Researcher: The target is a DUF5675 family protein from Hallella, possibly just one domain of it.

Target sequence: MQLTLQRYFFSDNYTLGRLYSGNHLICETLEPPSSHLNKHNPLRLIRKAKADGKRAIPKGVYELVMSYSPRFGKRYPRLHGVPGYEGILIHPGNYPADTKGCILPGWNRHPGMVSGSIAATAEIIGIAERAAAWGEKLTLKVVEEHYERSEYFDEVA

Starting minibinder: SLRAQIAELRRQQQVFARRKAEEDAAARGYDPDDPELVADLARDLVLDPRGFRAFRDELGGDGLSPEQRRVFDLLFELNQREARQ

Predicted structure:
């Protein structure tokens, strides 16, 4: 089974995306600013982009596995094999300040944030738990919608 | 009764969550009087384990009796079950 995270809004302060199963929209997502790199770019470029500040993970396909988080005291979906990153989870959060690279599911009903993040995370956990119960590998494909480098600023309006 | 205690605690949690949502909105430069935003944030706070711990701490923290702690633990479990629905 593969989920697709399609990033659709890019700014200096955050990235918005849509999470799909096939053509079914599960929720939206909030991430740090994108580097627009992919997982196969040289590690030094990925690390350099991250060193400039909070950065969303590179584009690519990552395995999702339920993993215990001591920080949260519960299990969340964790991405495996993210070059230049450790401990990348899908977990609840509302604002860019709540992530340094993790994916925050929810709904962008107000500029620069997501809401309904606990419920959206619970839905993704349910998908991951069902895949594990059937012995089915779950992957997340991270892509970007028609990106051209933009001079747009985060919700300057 | 236990049911009455849980119902009252849940009501208190809703009041706490709305107040915290207003504070969070204001701290982040959002309008704390926006009812849709506050309701959205409050729902998240009710379901968030960290939000629940903050609520518990405000009502007594270490001063809670073992019986009171059991009621809090039950409310937390019920909230988590409802989040999975």
């Amino acid at each position: 089974m593969q989920l697709t995270l399609q990033r659709y809004f890019f700014s200096d302060n955050y990235t918005l995306g849509r999470l799909y199963s096939g053509n079914h929209l599960i929720c939206e997502t909030l991430e740090p600013p994108s580097s627009h790199l992919n997982k196969h770019n040289p590690l030094r470029l990925i690390r350099k982009a991250k060193a400039d500040g909070k950065r969303a993970i590179p584009k690519g396909v990552y395995e999702l596995v339920m993993s215990y988080s001591p920080r949260f005291g519960k299990r969340y979906p964790r991405l495996h094999g993210v070059p230049g990153y450790e401990g990348i989870l899908i977990h609840p959060g509302n604002y860019p300040a709540d992530t340094k690279g993790c994916i925050l599911p929810g709904w962008n009903r107000h500029p620069g944030m997501v809401s309904g993040s606990i419920a959206a995370t619970a839905e993704i956990i349910g998908i991951a738990e069902r895949a594990a119960a059937w012995g089915e590998k779950l992957t997340l494909k991270v892509v970007e919608e028609h990106y051209e480098r933009s001079e747009y600023f985060d919700e300057v309006a | 009764s236990l049911r009455a205690q849980i119902a009252e605690l849940r009501r208190q949690q809703q009041v706490f969550a709305r107040r915290k949502a207003e504070e969070d909105a204001a701290a982040r430069g959002y309008d704390p009087d926006d009812p849709e935003l506050v309701a959205d944030l409050a729902r998240d706070l009710v379901l968030d384990p960290r939000g629940f711990r903050a609520f518990r701490d405000e009502l007594g923290g270490d001063g809670l009796s073992p019986e009171q702690r059991r009621v809090f633990d039950l409310l937390f479990e019920l909230n988590q079950r409802e989040a999975r629905q």

Modeller: Every structure and every effect on binding here is a computed prediction, not a measurement.

Researcher: The binder's L41, in helix 2, rests against the target's N94. Would L41E disrupt binding?

Modeller: Yes, binding is predicted to suffer badly. The variant has no reliable placement on the target, so no new contacts can be read. Glutamate probably pays heavily to shed water in a spot that leucine fills comfortably. The starting design stays as the template, the best so far, on which each variant is built.

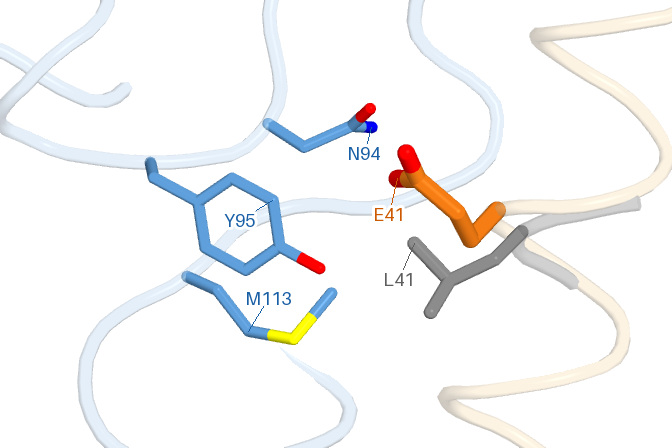
L41E overlaid on the earlier pose near target N94, Y95 and M113, with the old side chain gray, the new one orange and target residues blue. Dashes in these pictures mark polar contacts in a single prediction; a bond that most other predictions lack is treated as absent in the text.

Researcher: Also in helix 2, L37 touches the target's H110 and M113, and L47 its I118. Do L37R, L41I and L47W together reduce affinity?

Modeller: Yes, predicted affinity falls sharply, and the binding mode becomes uncertain. Added charge, a different branching pattern or a bulky ring could each upset the packing, but their effects can't be separated.

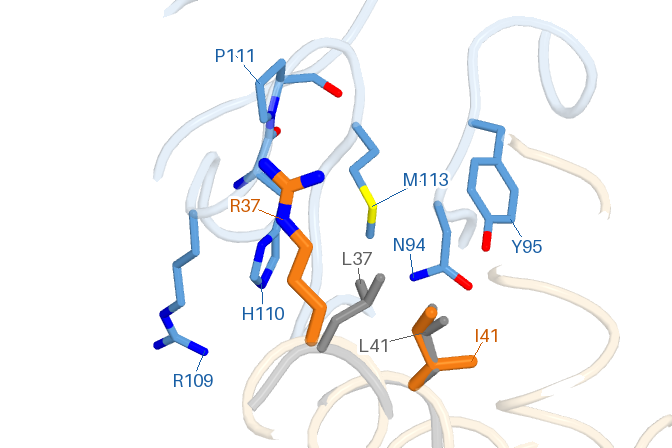
L41I and L37R overlaid on the earlier pose, with target N94, H110 and M113.

Researcher: Y30, in the binder's loop after helix 1, lies against target Y95 and M113 and hydrogen-bonds to the backbone of P111. Gain, loss or no change from Y30Q?

Modeller: A large predicted loss, with no dependable complex. Glutamine can form hydrogen bonds, but it probably can't replace a rigid ring that covers nonpolar surface while holding a hydroxyl in position.

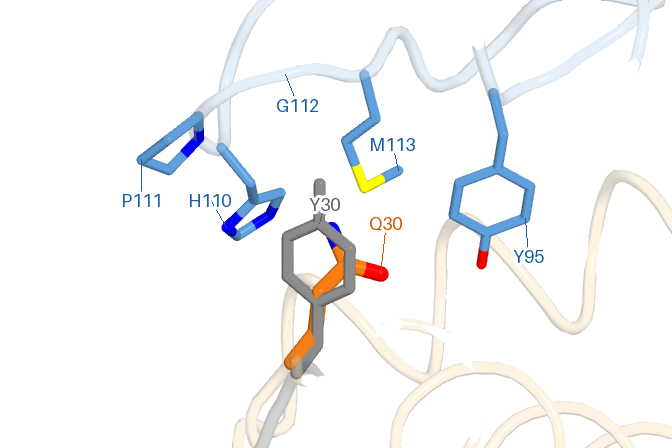
Y30Q overlaid on the earlier pose, with target Y95, P111 and M113.

Researcher: R28, in the binder's helix 1, leans on target Y95. What's the binding outcome of R28N combined with L37I and L41A, at the leucines facing H110, M113 and N94?

Modeller: A steep reduction in modelled binding, and the docking is unresolved. Alanine could leave a gap, and isoleucine may fit differently from leucine, though no single swap can be blamed.

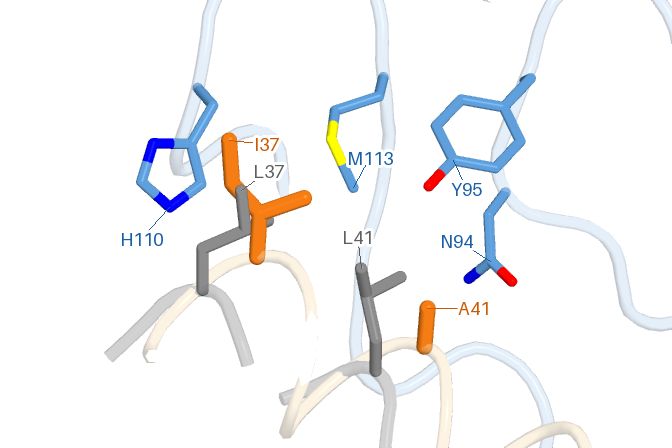
L37I and L41A, with target N94, Y95, H110 and M113.

Researcher: Could L37N alone, replacing the leucine against target H110 and M113, weaken the interaction?

Modeller: Yes, it likely weakens it greatly, and the prediction settles on no clear arrangement. Asparagine is close to leucine in size but polar, which suggests that this patch needs a nonpolar partner.

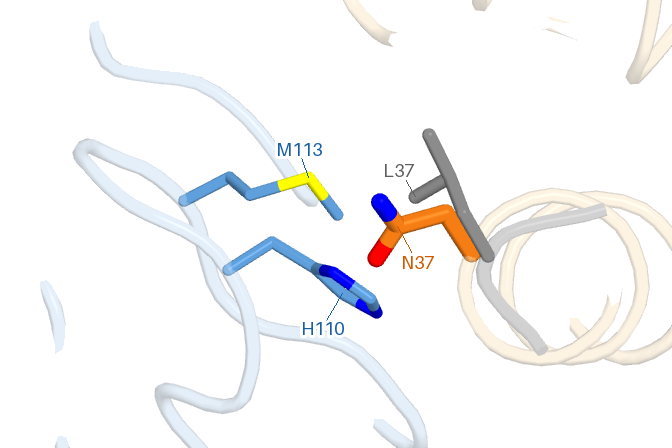
L37N overlaid on the earlier pose, with target H110 and M113.

Researcher: D44, in the binder's helix 2, touches target G116 and hydrogen-bonds to N94 and the backbone of G116 and S117. Assess whether D44I is likely to gain or lose affinity.

Modeller: It is expected to lose a great deal, with no trustworthy position on the target. Isoleucine's side chain can't accept hydrogen bonds, so it would probably cover those polar groups without satisfying them.

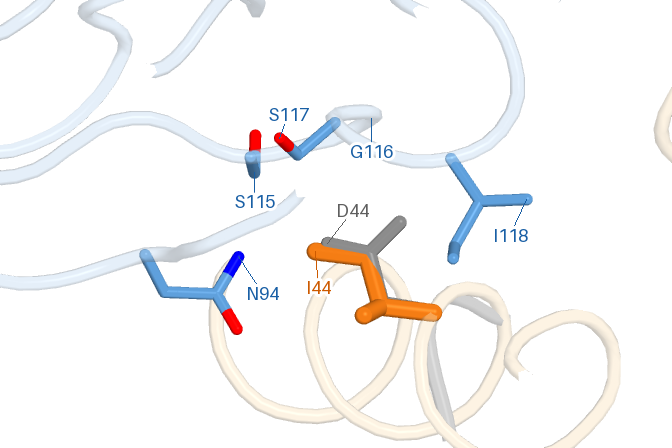
D44I overlaid on the earlier pose, with target N94, G116 and S117.

Researcher: Next come Y30F, at the tyrosine meeting target Y95, P111 and M113, with P35A and A83R. P35, in helix 2, has no lasting target contact, and A83, in helix 4, grazes the target's I118 and A122. Would these disrupt binding?

Modeller: Yes, severely, according to the prediction, which leaves the orientation in doubt. Phenylalanine keeps the ring but lacks the hydroxyl that can bond to P111. That may matter, but so may losing a rigid proline or putting a long charged chain near I118.

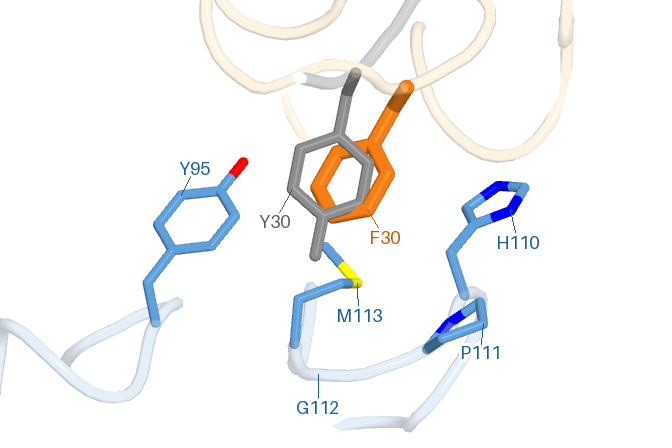
Y30F, with target Y95, P111 and M113.

Researcher: L78, in the binder's helix 4, makes no consistent contact with the target. Does L78E reduce affinity?

Modeller: No, it raises predicted affinity, and L78E joins the template. The glutamate also stays clear of the target, so contacts don't explain the gain. An effect on the binder's own fold or overall charge is possible.

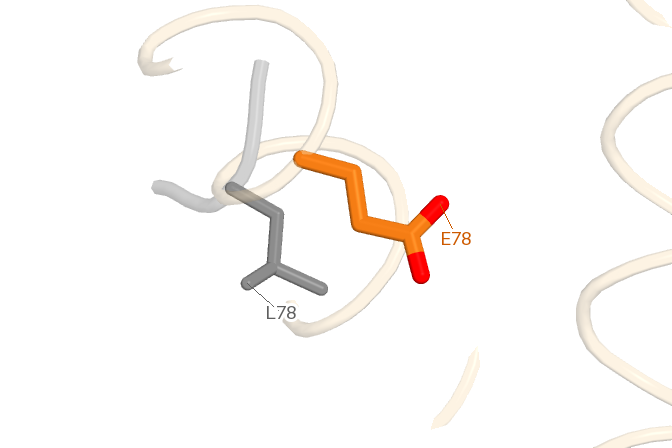
L78E, with no target residue close enough to be drawn.

Researcher: In helix 1, A25 brushes target Y95 and R28 rests on it. Gain, loss or no change from A25E with R28K?

Modeller: A heavy computed loss, without a credible bound structure. Lysine keeps the positive charge but lacks arginine's flat end, while glutamate adds bulk and charge beside the target's ring. Either could be responsible.

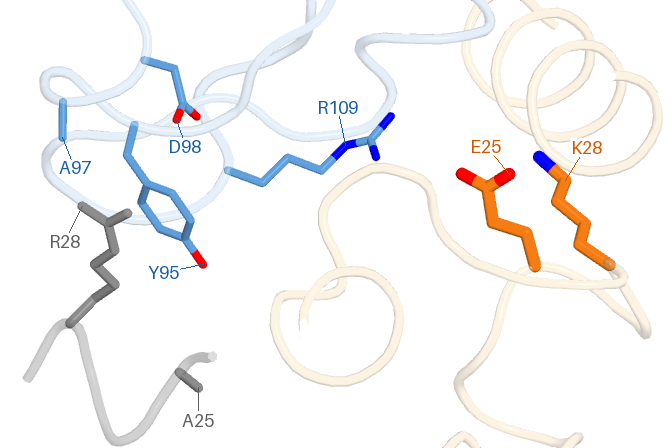
R28K and A25E overlaid on the earlier pose, with target Y95, D98 and R109.

Researcher: What's the binding outcome of R28N by itself, at that same contact with target Y95?

Modeller: No meaningful shift is predicted, so the template keeps R28. The asparagine still lies against Y95, suggesting that neither arginine's length nor its charge is essential. That points toward L37I or L41A in the earlier variant containing R28N, although the template has since changed.

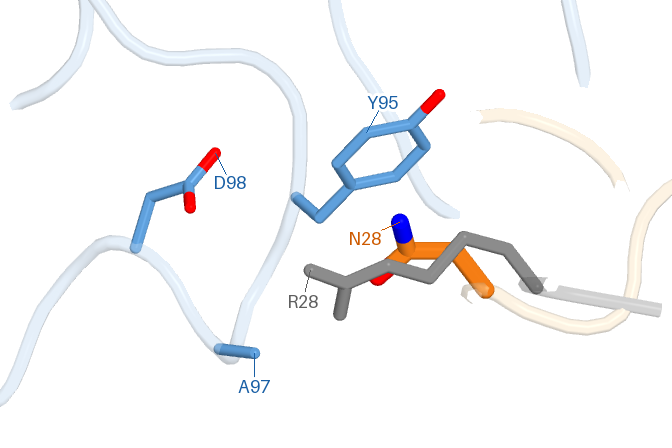
R28N, with target Y95, A97 and D98.

Researcher: D48, in the binder's loop between helices 2 and 3, sits against target I118. Could D48Q weaken the interaction?

Modeller: Yes, it likely weakens it considerably, and no convincing complex emerges. The I118 contact alone doesn't explain that. Aspartate often caps the start of a helix, so it may hold this turn in shape better than glutamine can.

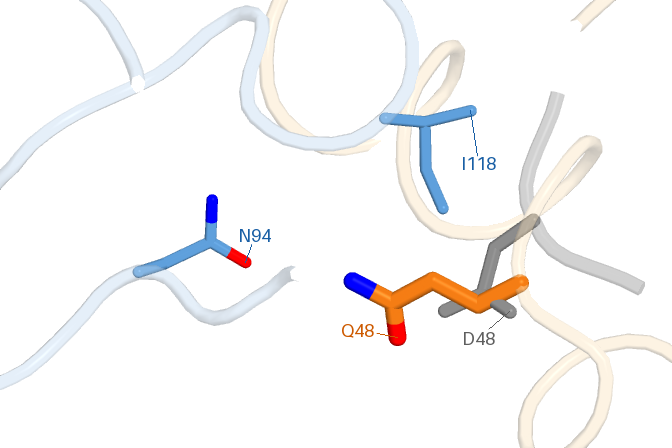
D48Q, with target N94 and I118.

Researcher: A25 skims target Y95, and in the current template L41 touches both N94 and M113. Assess whether A25M with L41F is likely to gain or lose affinity.

Modeller: A major loss is expected, and the binder's placement is unclear. Both swaps stay nonpolar but add volume, so crowding at either site is plausible.

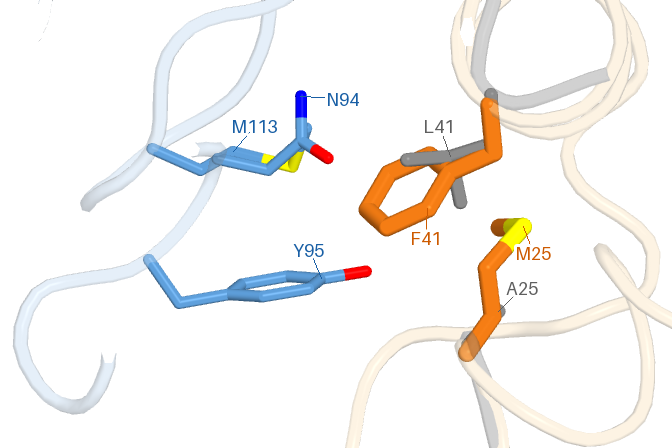
L41F and A25M overlaid on the earlier pose, with target N94, Y95 and M113.

Researcher: L45, in helix 2, has no regular target contact, and A83 only just reaches target I118, A119 and A122. Would L45I with A83V disrupt binding?

Modeller: No, the pair enhances predicted binding, and both swaps enter the template. V83 now packs against the target's I118, while I45 stays off the interface. Valine's extra methyl groups may close a small nonpolar gap, but L45I could also help by adjusting the binder's internal packing.

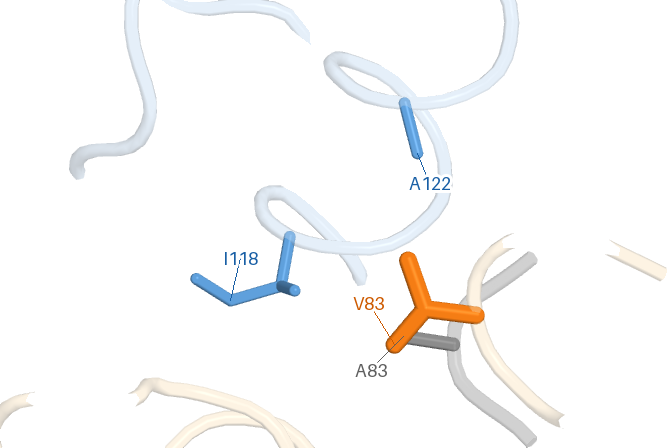
A83V, with target I118 and A122.

Researcher: The binder's R28 meets target Y95, L37 meets H110 and M113, and V83 meets I118. Do R28Y, L37K and V83R reduce affinity?

Modeller: Yes, modelled affinity drops steeply, and the way the chains meet is uncertain. Lysine and arginine put charges where nonpolar side chains were packed, and the target's R109 might repel K37. That is consistent with L37N, though none of these swaps is isolated.

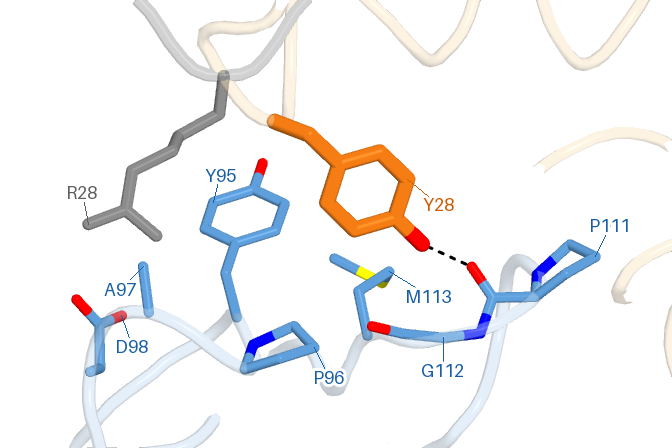
R28Y, with target Y95, D98, P111 and M113.

Researcher: Gain, loss or no change from R28W, L37F and D48P, replacing the residues against target Y95, H110 and M113, and I118, respectively?

Modeller: A large loss in the prediction, again with no well-defined docking. The rings may be too bulky, or proline may distort the loop that D48Q already suggested is sensitive. The cause remains open.

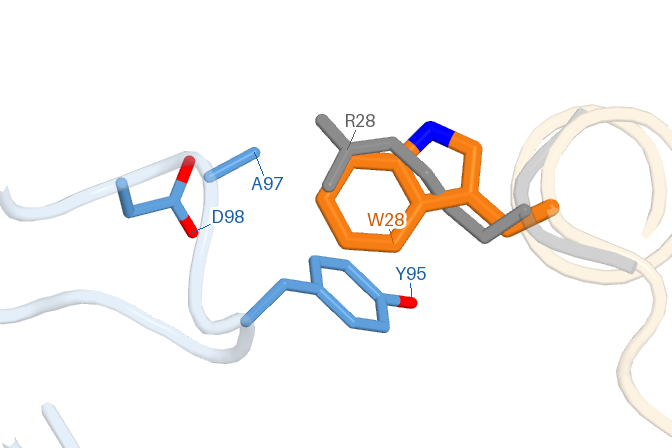
R28W overlaid on the earlier pose, with target Y95, A97 and D98.

Researcher: D24, in helix 1, lightly touches target Y95, while P49 and L59, in helix 3, have no persistent target contacts. What's the binding outcome of D24N, P49D and L59Q?

Modeller: A predicted improvement, and all three join the template. D49 forms a salt bridge with the target's K74, N24 still only brushes Y95, and Q59 stays away from the target. The binder's D44 also gains packing against target I118 and a hydrogen bond to its backbone. The new charge pair is a plausible contributor, but the credit belongs to the group.

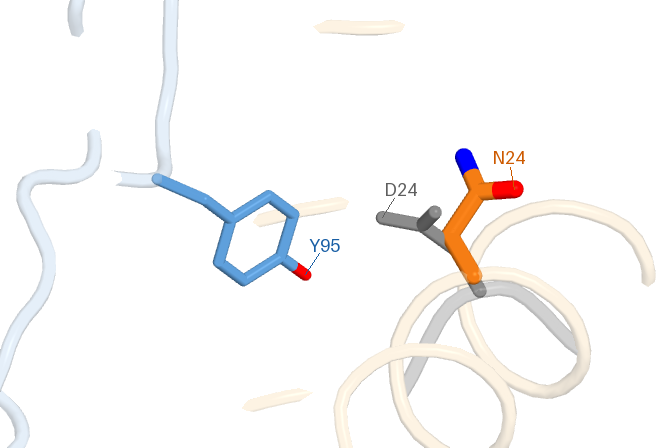
D24N, with target Y95.

Researcher: Which design is best overall?

Modeller: That last variant, carrying D24N, L45I, P49D, L59Q, L78E and A83V. It is predicted to bind far better than the start, with a confidently modelled interface.

Final sequence: SLRAQIAELRRQQQVFARRKAEENAAARGYDPDDPELVADLARDIVLDDRGFRAFRDEQGGDGLSPEQRRVFDLLFEENQREVRQ

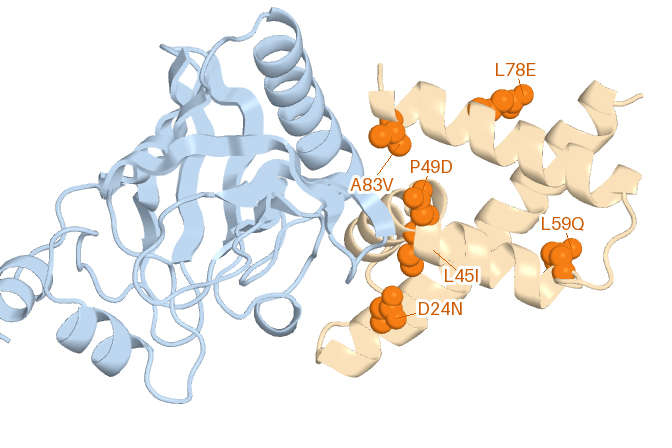
The final complex, with the target pale blue, the binder pale orange and side chains that differ from the start as orange spheres.

Researcher: What does this target want from a binder?

Modeller: The predictions favor keeping the central contacts. Binder L37 and L41 supply nonpolar packing against target H110, M113 and N94. Y30 offers a ring to target Y95 and M113 and a hydrogen bond to P111. D44 supplies a compact acceptor for target N94 and the backbone from G116 to I118, and D48 appears important in the adjoining loop. Binder D40 pairs with target R109 and hydrogen-bonds to H110 and S115, though it was never varied.

Around that center, the predictions favor modest nonpolar side chains against target I118, as at binder L47 and V83, and an acidic residue at 49 facing target K74, although V83 and D49 each arrived with other swaps. Binder R28 pairs with target D98 in the final model, yet asparagine was tolerated there earlier. Changes away from the interface, such as L78E, can also help.

The predictions argue against polar replacements at 37 or 41, a nonpolar one at 44, and losing the ring at 30 or the aspartate at 48. Enlarging A25, reshaping those leucines or placing arginine at 83 also looks risky, though that evidence comes only from combined swaps.